# An antibody Fv against a Strongyloidea globin domain

The starting design was an antibody Fv set against a largely helical face of a globin family profile domain-containing protein from Strongyloidea. All structures and outcomes described here were computed, and none was measured in the laboratory.

Target: MAEQEEVAKICEEYQKVADKYGLFERMFIQLFLEEEVELSVHFGLDNLKEDELRKDQRFRTHVGKFQRFLTGIMEMLSKGPDQAENIVQVLR

Starting design: VH: QVQLQQPGAELVMPGASVKLSCKASGYLDFLFDLHWVKQRPGEGLEWIGEIDFYDDGTNDNQKFKGKATLTVDKSSSTAYMQLSSLTSEDSAVYYCAREVFNMFVPPTLEYWGQGTSVTVSS VL: DIQMTQSPSSLSASLGGKVTITCKASQDIRRVVAWYQHKPGKGPRLLIHYISSLEPGIPSRFSGSGSGRDYSFSISNLEPVDIATYYCLQGSLPLTFGAGTKLELK

Co-folded model of the target and the binder:
Amino acid sequence: MAEQEEVAKICEEYQKVADKYGLFERMFIQLFLEEEVELSVHFGLDNLKEDELRKDQRFRTHVGKFQRFLTGIMEMLSKGPDQAENIVQVLR
Amino acid sequence: QVQLQQPGAELVMPGASVKLSCKASGYLDFLFDLHWVKQRPGEGLEWIGEIDFYDDGTNDNQKFKGKATLTVDKSSSTAYMQLSSLTSEDSAVYYCAREVFNMFVPPTLEYWGQGTSVTVSS
Amino acid sequence: DIQMTQSPSSLSASLGGKVTITCKASQDIRRVVAWYQHKPGKGPRLLIHYISSLEPGIPSRFSGSGSGRDYSFSISNLEPVDIATYYCLQGSLPLTFGAGTKLELK
Repeated sequence: MAEQEEVAKICEEYQKVADKYGLFERMFIQLFLEEEVELSVHFGLDNLKEDELRKDQRFRTHVGKFQRFLTGIMEMLSKGPDQAENIVQVLR
Repeated sequence: QVQLQQPGAELVMPGASVKLSCKASGYLDFLFDLHWVKQRPGEGLEWIGEIDFYDDGTNDNQKFKGKATLTVDKSSSTAYMQLSSLTSEDSAVYYCAREVFNMFVPPTLEYWGQGTSVTVSS
Repeated sequence: DIQMTQSPSSLSASLGGKVTITCKASQDIRRVVAWYQHKPGKGPRLLIHYISSLEPGIPSRFSGSGSGRDYSFSISNLEPVDIATYYCLQGSLPLTFGAGTKLELK
């Protein structure tokens, strides 16, 4: 009811994002260069400048996989709240 | 628990093709990449390629170009690898392995099938 | 393509002992390396990712280290269950494994 309407709204807003790759690219750049710099070490992406990250194939692959993962989660949620248990299994 | 089901063995004739299957169970497979790995008798592991269940995109080892073709059937959660123009060099165990995405950790091949033993008769 | 040179190709060791296996990459792989255990008739098992991070359920007697091109993997307090072939894997496409190290008991 109200909870399903909130979930549907979130999924609808997500679908409206025109350049999802660009959004997530900016998010990971912020994450690796400023907010959680130690994470870049785990990816072997440490000591790269922003324009070097944008061109790095491992970085681009990770951003693309995140987009795919989140898009898949949003598609599953749009089918209704019964999918929550399936999502928990995937995330474990 | 994630499981990857592979047939145990395939006996095939030289020059023929074989299509190996890898069925994922219990999870949303469109969120994960599936990898294929070859091991000849007495030899090490060799990566063949990966396929994306979501958009069917592949990354292939150039060494296997023309030999291996990767596909997926989303409705049955099954990945396939077709090996063509079989020779004795293709006799090996072929594993499928499933990558798990995590935004904080580089991907790894965490779940593996038990392998399909392909024997190319002479 | 990145070549992973794994040494030694085989080892004999006593129960309770320690072994060390090395992999040298043909170029800097920026610490993106994993280690696998492989027993006959089974699929490979991931032990360690990103140099030294143990997978859930893997005993602390397994360890890894390294940087640049040079990486090491060790098993301490060897048990019979550790008899297997071990492989390193570097994480850049195309993925490449080391040739493997077969561990046997004395």

Residues are numbered sequentially along each chain, not by an antibody convention. In CDR-H3, VH F101 and M103 lay against a mostly aromatic patch of target F28, H62, F66 and F69. Hydrophobic CDR-H1 residues covered target G72, M76 and V90, while VH D33, E50, D52 and E99 formed salt bridges with target K65 or R68. VL R30 and R31 paired with target D46, and VL Y50 met target V41 and H42.

Each step was built on and compared with the best design so far, called the reference.

## 1. VH F104Q + VL R31K

The mutations replaced VH F104, which rested on target L39, and VL R31, which paired with target D46. The ranking hardly moved. VH Q104 still met L39 and added a backbone hydrogen bond to target H42, while VL K31 lost the salt bridge. Neither original side chain appeared essential, and the starting design remained the reference.

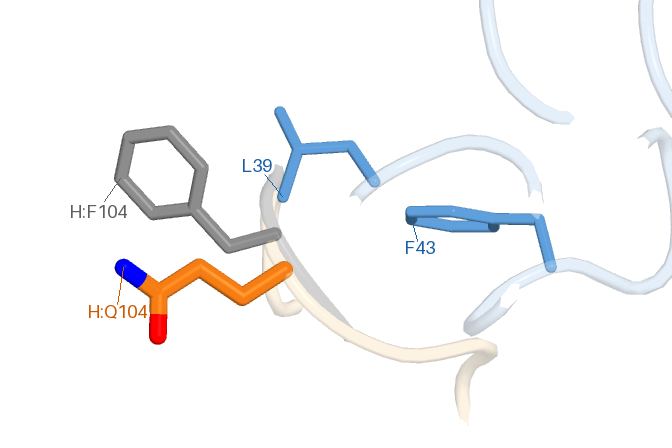
VH F104Q near target L39 and F43, with the old side chain gray, the new one orange and target residues blue. Dashes in these pictures mark polar contacts in a single prediction; the discussion ignores those that don't recur across predictions.

## 2. VH L28M + VL R31M

Methionine replaced both VH L28, which touched target M76 and V90, and VL R31, a partner of target D46. Predicted binding was about the same, so neither mutation was kept. VH M28 held only M76, and VL M31 just grazed target R58. Even without its charge, VL 31 seemed to cost little.

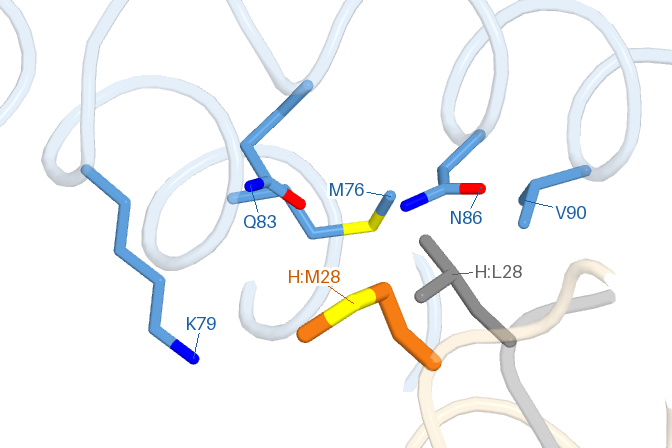
VH L28M beside target M76, N86 and V90.

## 3. VH D33W + VH F104R

VH D33 had formed salt bridges with target K65 and R68, and VH F104 had contacted target L39. The variant ranked better and became the reference. VH W33 lay against both basic side chains, and VH R104 reached target E36 in a new salt bridge. An indole can cover the aliphatic stems of lysine and arginine while nearby acids balance their charges. That may have helped, though the two mutations were not separated.

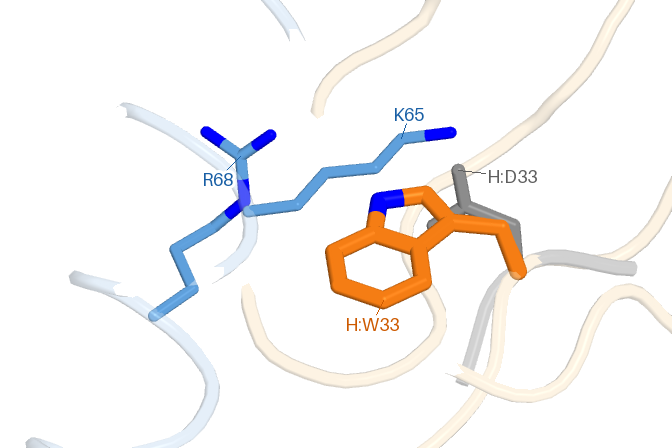
VH D33W with target K65 and R68.

## 4. VH F30T + VH V105Y

In the new reference, VH F30 covered target G72, I73 and M76, while VH V105 only brushed target F43 and H62. Replacing them left the ranking essentially level, and the reference stood. VH T30 gave up the hydrophobic patch, and VH Y105 settled against target H42. A loss and a gain may have cancelled, or both may have been minor.

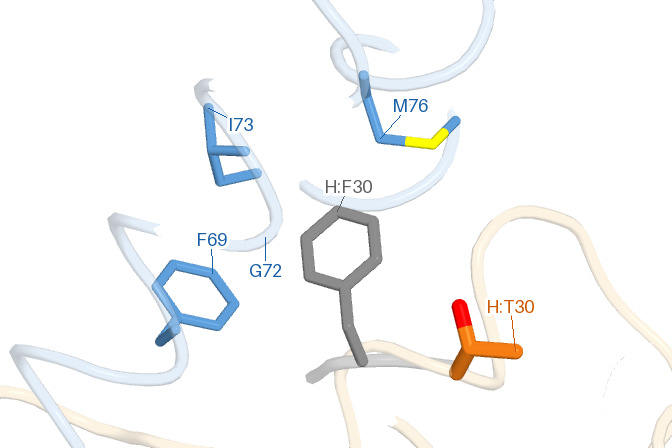
VH F30T near target G72, I73 and M76.

## 5. VH L28P + VH D55Q

This step changed VH L28, on target M76 and V90, and VH D55, which had a salt bridge with target R68. No clear change in binding was predicted, and the pair was dropped. Proline kept both hydrophobic contacts, and glutamine stayed against R68 without the charge. VH D52 was still present and may have made a second acid there dispensable.

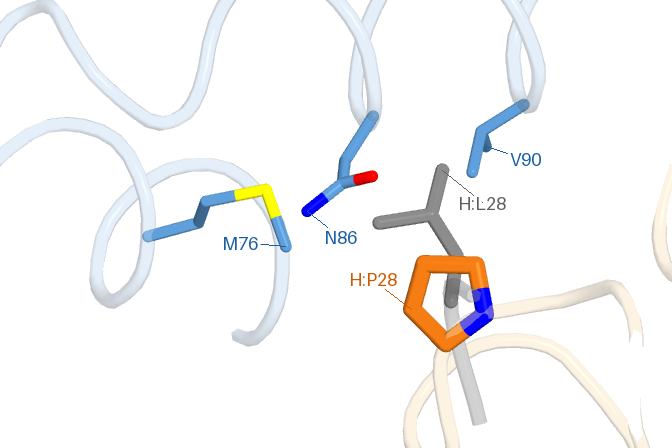
VH L28P with target M76, N86 and V90.

## 6. VH F30Y + VL L93Q

VH F30, on target G72, I73 and M76, gained a hydroxyl, and VL L93, whose backbone bonded to target Q57, became glutamine. The design ranked alongside the reference and did not replace it. VH Y30 kept G72 and made a backbone hydrogen bond to target R68, while VL Q93 lost steady contact. VH L31 took over target M76, perhaps compensating.

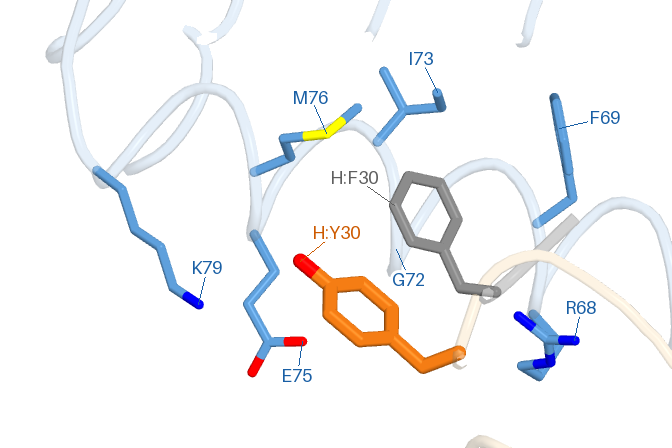
VH F30Y among target R68, G72, I73 and M76.

## 7. VH Y27F + VH F101Y

Two aromatics were exchanged: VH Y27, touching target V90, and VH F101, seated among target H62, K65, F66 and F69. Predicted binding held steady, as did the reference. VH F27 lost its contact, but VH Y101 retained all of phenylalanine's partners, suggesting that this site had room for a hydroxyl on the ring.

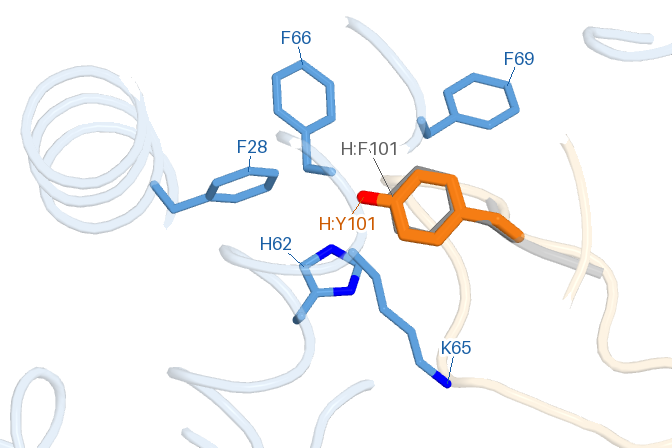
VH F101Y among target F28, H62, K65, F66 and F69.

## 8. VH F101L + VL Y50D

Leucine replaced VH F101 in its site among target H62, K65, F66 and F69. Aspartate replaced VL Y50, which touched target V41 and H42 and bonded to the V41 backbone. The pair was predicted to weaken binding and was discarded. VH L101 no longer reached H62, and VL D50 bonded to H42 but lost V41. Either smaller side chain could have left the interface less well filled.

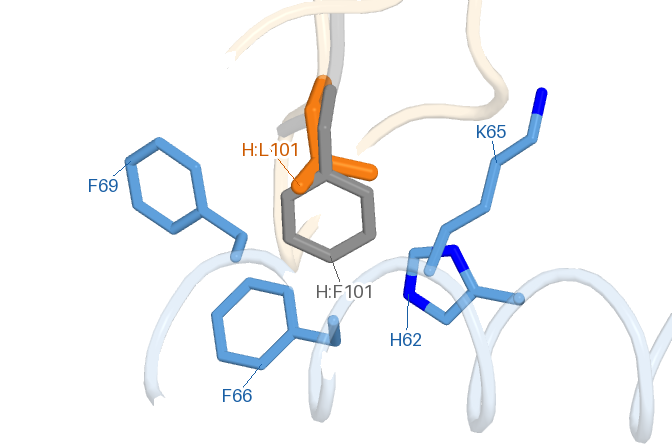
VH F101L with target H62, K65, F66 and F69.

## 9. VH Y54K + VH F101L

The same mutation of VH F101 was paired with one at VH Y54, which lay on target G72 and hydrogen-bonded to target E75. This variant ranked worse and was not kept. VH K54 formed a salt bridge with E75, but VH L101 again missed target H62, and VH M103 lost its backbone bond to that histidine, as in step 8. With tyrosine tolerated, the pattern suggested that VH 101 needed a ring, although leucine was never tested alone.

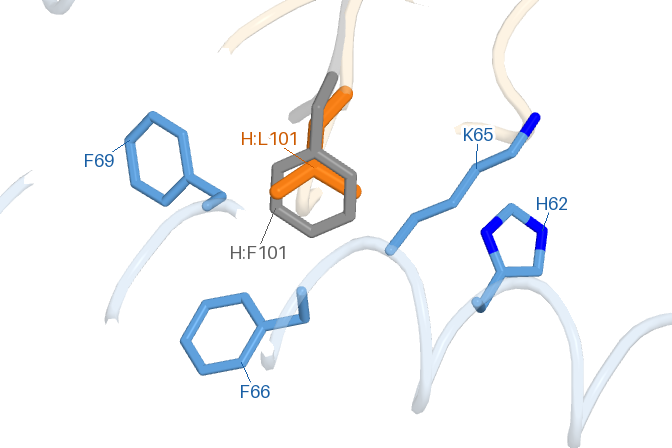
VH F101L, from the pair with VH Y54K, beside target H62, K65, F66 and F69.

## 10. VH M103F + VL G91Y

VH M103 had touched target F28 and F66 and made a backbone bond to target H62, while VL G91 lay marginally near target R58. Enlarging both made no real difference to the ranking, so the reference stayed. VH F103 kept both phenylalanines and added target L31, though the H62 bond went. VL Y91 found no steady partner. The pocket apparently accepted either large hydrophobic residue.

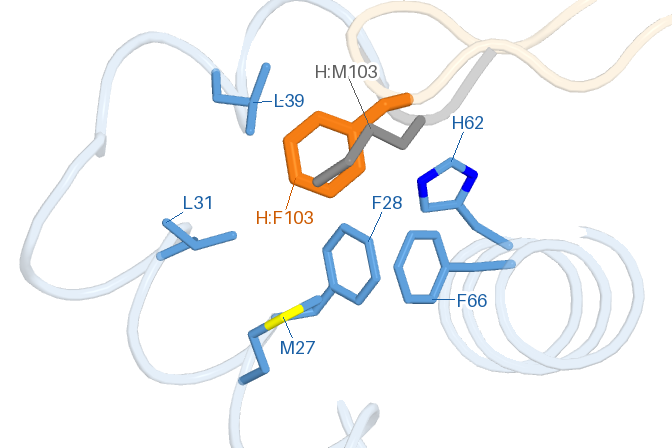
VH M103F among target F28, L31, H62 and F66.

## 11. VH P106L + VL R30P

VH P106 had rested on target H42 and F43. VL R30 had bonded to the backbone of target G44 and D46, paired with the D46 carboxylate and touched target L48. The result was a poorer predicted binder and was set aside. Both new residues contacted only target F43, and VL R31 and Y50 also lost their holds on target D46 and V41. Proline cannot donate arginine's hydrogen bonds, which plausibly loosened this edge, but reshaping CDR-H3 may also have contributed.

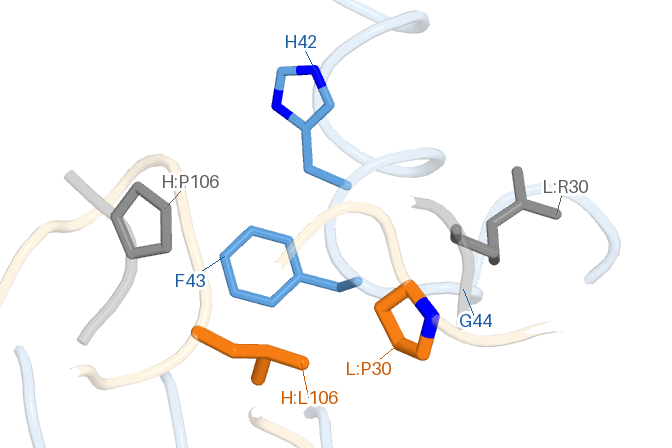
VL R30P and VH P106L near target H42, F43 and G44, with the old binder laid onto the new pose.

## 12. VH F30Q + VH W33L

Both mutations removed CDR-H1 aromatics: VH F30 from target G72, I73 and M76, and VH W33 from target K65 and R68. They were predicted to diminish binding, and the reference was retained. VH Q30 had no lasting contact, and VH L33 reached only K65. Since threonine had been tolerated at VH 30, losing the tryptophan was the likelier cause.

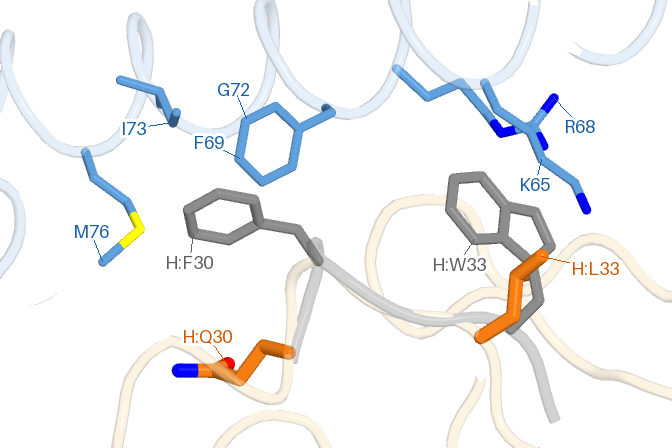
VH F30Q and W33L with target K65, R68, G72, I73 and M76.

## 13. VH W33D + VL V32A

VH W33, against target K65 and R68, reverted to aspartate, and VL V32, against target R58, shrank to alanine. The design ranked worse and went no further. VH D33 paired only with K65, VL A32 lost R58, and VL R31 lost its salt bridge to target D46. Together with steps 3 and 12, this pointed to the value of tryptophan across both basic residues, although the VL mutation could share the blame.

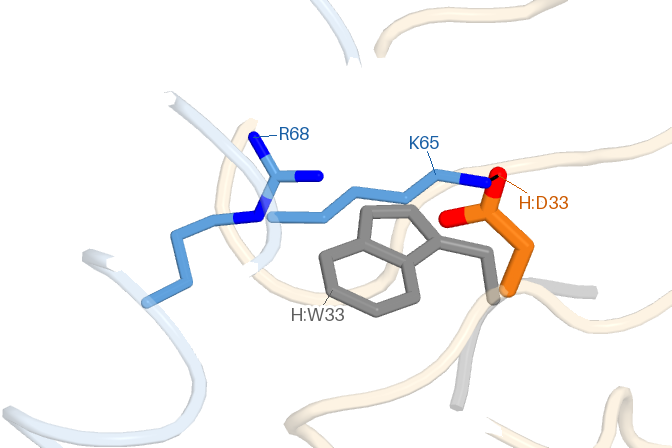
VH W33D beside target K65 and R68.

## 14. VH L28S + VH L31F

VH L28 had contacted target M76 and V90, whereas VH L31 only skimmed target F69 and V90 in this reference. The variant ranked about even and was not adopted. VH S28 lost contact, while the larger VH F31 sat more firmly on F69 and V90. Hydrophobic coverage seemed able to shift within CDR-H1 at little cost.

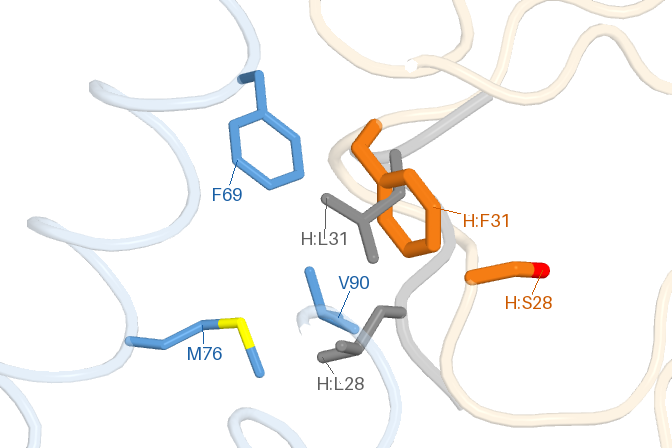
VH L31F and L28S near target F69, M76 and V90.

## 15. VH D52N + VH L109M

VH D52 had formed a salt bridge with target R68, and VH L109 had no steady target contact. The mutations were predicted to strengthen binding, and both entered the reference. VH N52 kept only a glancing contact with R68, and VH M109 still had none. VH Y54 drew against target E75 and VH R104 against target L39, but both shifts had also occurred without a gain. The contacts did not explain this result.

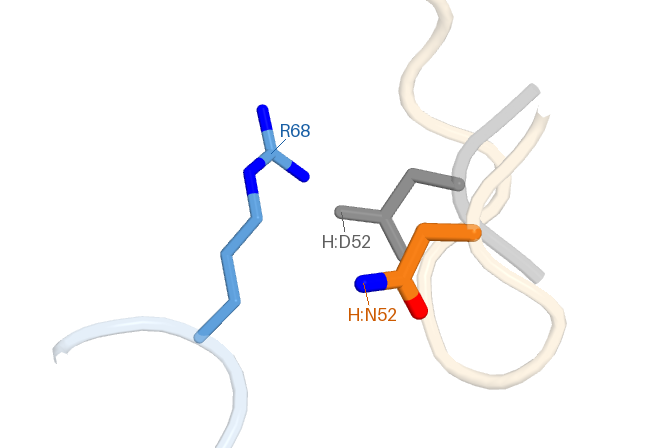
VH D52N next to target R68.

## 16. VH D55N + VL L93V

VH D55 had kept its salt bridge with target R68, and VL L93 its backbone bond to target Q57. With both replaced, the design was predicted to bind more weakly and was dropped. VL V93 preserved its bond, while VH N55 offered R68 a neutral hydrogen bond. Unlike in step 5, VH D52 was already gone, so R68 may have needed one remaining acidic partner. An effect of the valine could not be excluded.

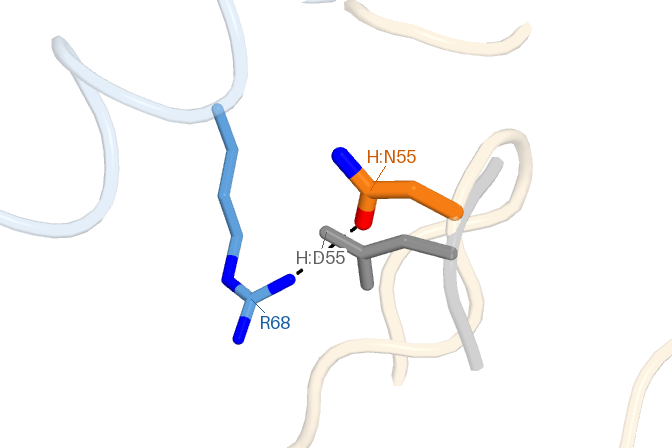
VH D55N next to target R68.

## 17. VH M103K + VL Y50D

Charged residues replaced VH M103, which met target F28, H62 and F66, and VL Y50, which met target V41 and H42. The variant ranked worse, leaving the reference in place. VH K103 made no steady contact, VL D50 kept only a hydrogen bond to H42, and VL R30 moved from target D46 to target D56. Burying lysine among phenylalanines would be costly, but VL Y50D had also featured in the poorer design of step 8.

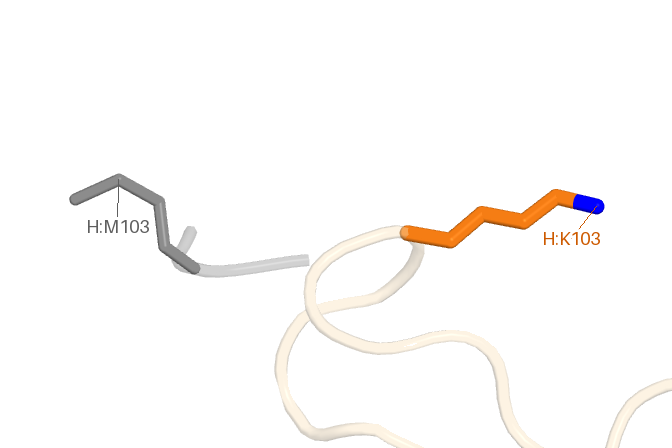
VH M103K with the old binder laid onto the new pose and no target residue close enough to draw.

## 18. VH L28Q + VH G57Y

In this reference, VH L28 made only faint contact with target V90, and VH G57 with target R68. The new design was a better predicted binder and became the reference. VH Y57 lay against R68, while VH Q28 merely grazed target N86. An aromatic face suits arginine, and earlier mutations at VH 28 had come with little change, so tyrosine was the likelier contributor, though it was not isolated.

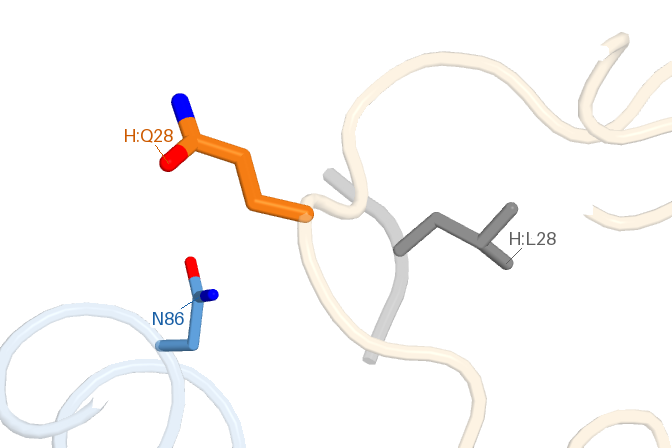
VH L28Q near target N86.

## The resulting design

The best design came from step 18 and carried VH L28Q, D33W, D52N, G57Y, F104R and L109M, with VL unchanged. It ranked far better than the start, and its interface was predicted with confidence.

Final design: VH: QVQLQQPGAELVMPGASVKLSCKASGYQDFLFWLHWVKQRPGEGLEWIGEINFYDDYTNDNQKFKGKATLTVDKSSSTAYMQLSSLTSEDSAVYYCAREVFNMRVPPTMEYWGQGTSVTVSS VL: DIQMTQSPSSLSASLGGKVTITCKASQDIRRVVAWYQHKPGKGPRLLIHYISSLEPGIPSRFSGSGSGRDYSFSISNLEPVDIATYYCLQGSLPLTFGAGTKLELK

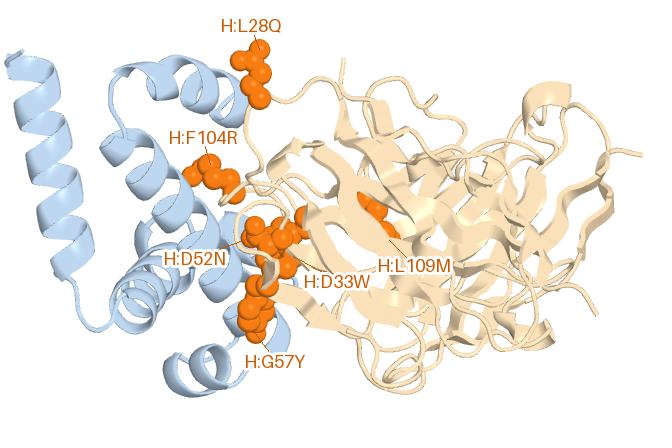
The whole final complex, with the target pale blue, the binder pale orange and side chains that differ from the start as orange spheres.

## What this target wants

Because mutations came in pairs, preferences at single positions remained inferences. At the centre, the predictions favored an aromatic at VH 101 against target H62, F66 and F69, and methionine or phenylalanine at VH 103 against target F28 and F66. Around target K65 and R68, they favored aromatic cover from VH W33 and Y57, combined with acids: VH E50 and E99 for the lysine, and VH D55 for the arginine.

At the edges, the favored design kept VH R104 by target E36, VH Y54 by target E75, VH P106 and VL Y50 by target H42, VL V32 by target R58, and VL R30 on the target G44 to D46 loop. VH L31 covered the hydrophobic patch from target F69 to V90, while VH 28, VH 30 and VL 31 tolerated variety.

The predictions argued against shrinking VH 33 or 101, placing lysine at VH 103 or aspartate at VL 50, replacing VL R30 and VH P106 together, and leaving target R68 without an acidic partner.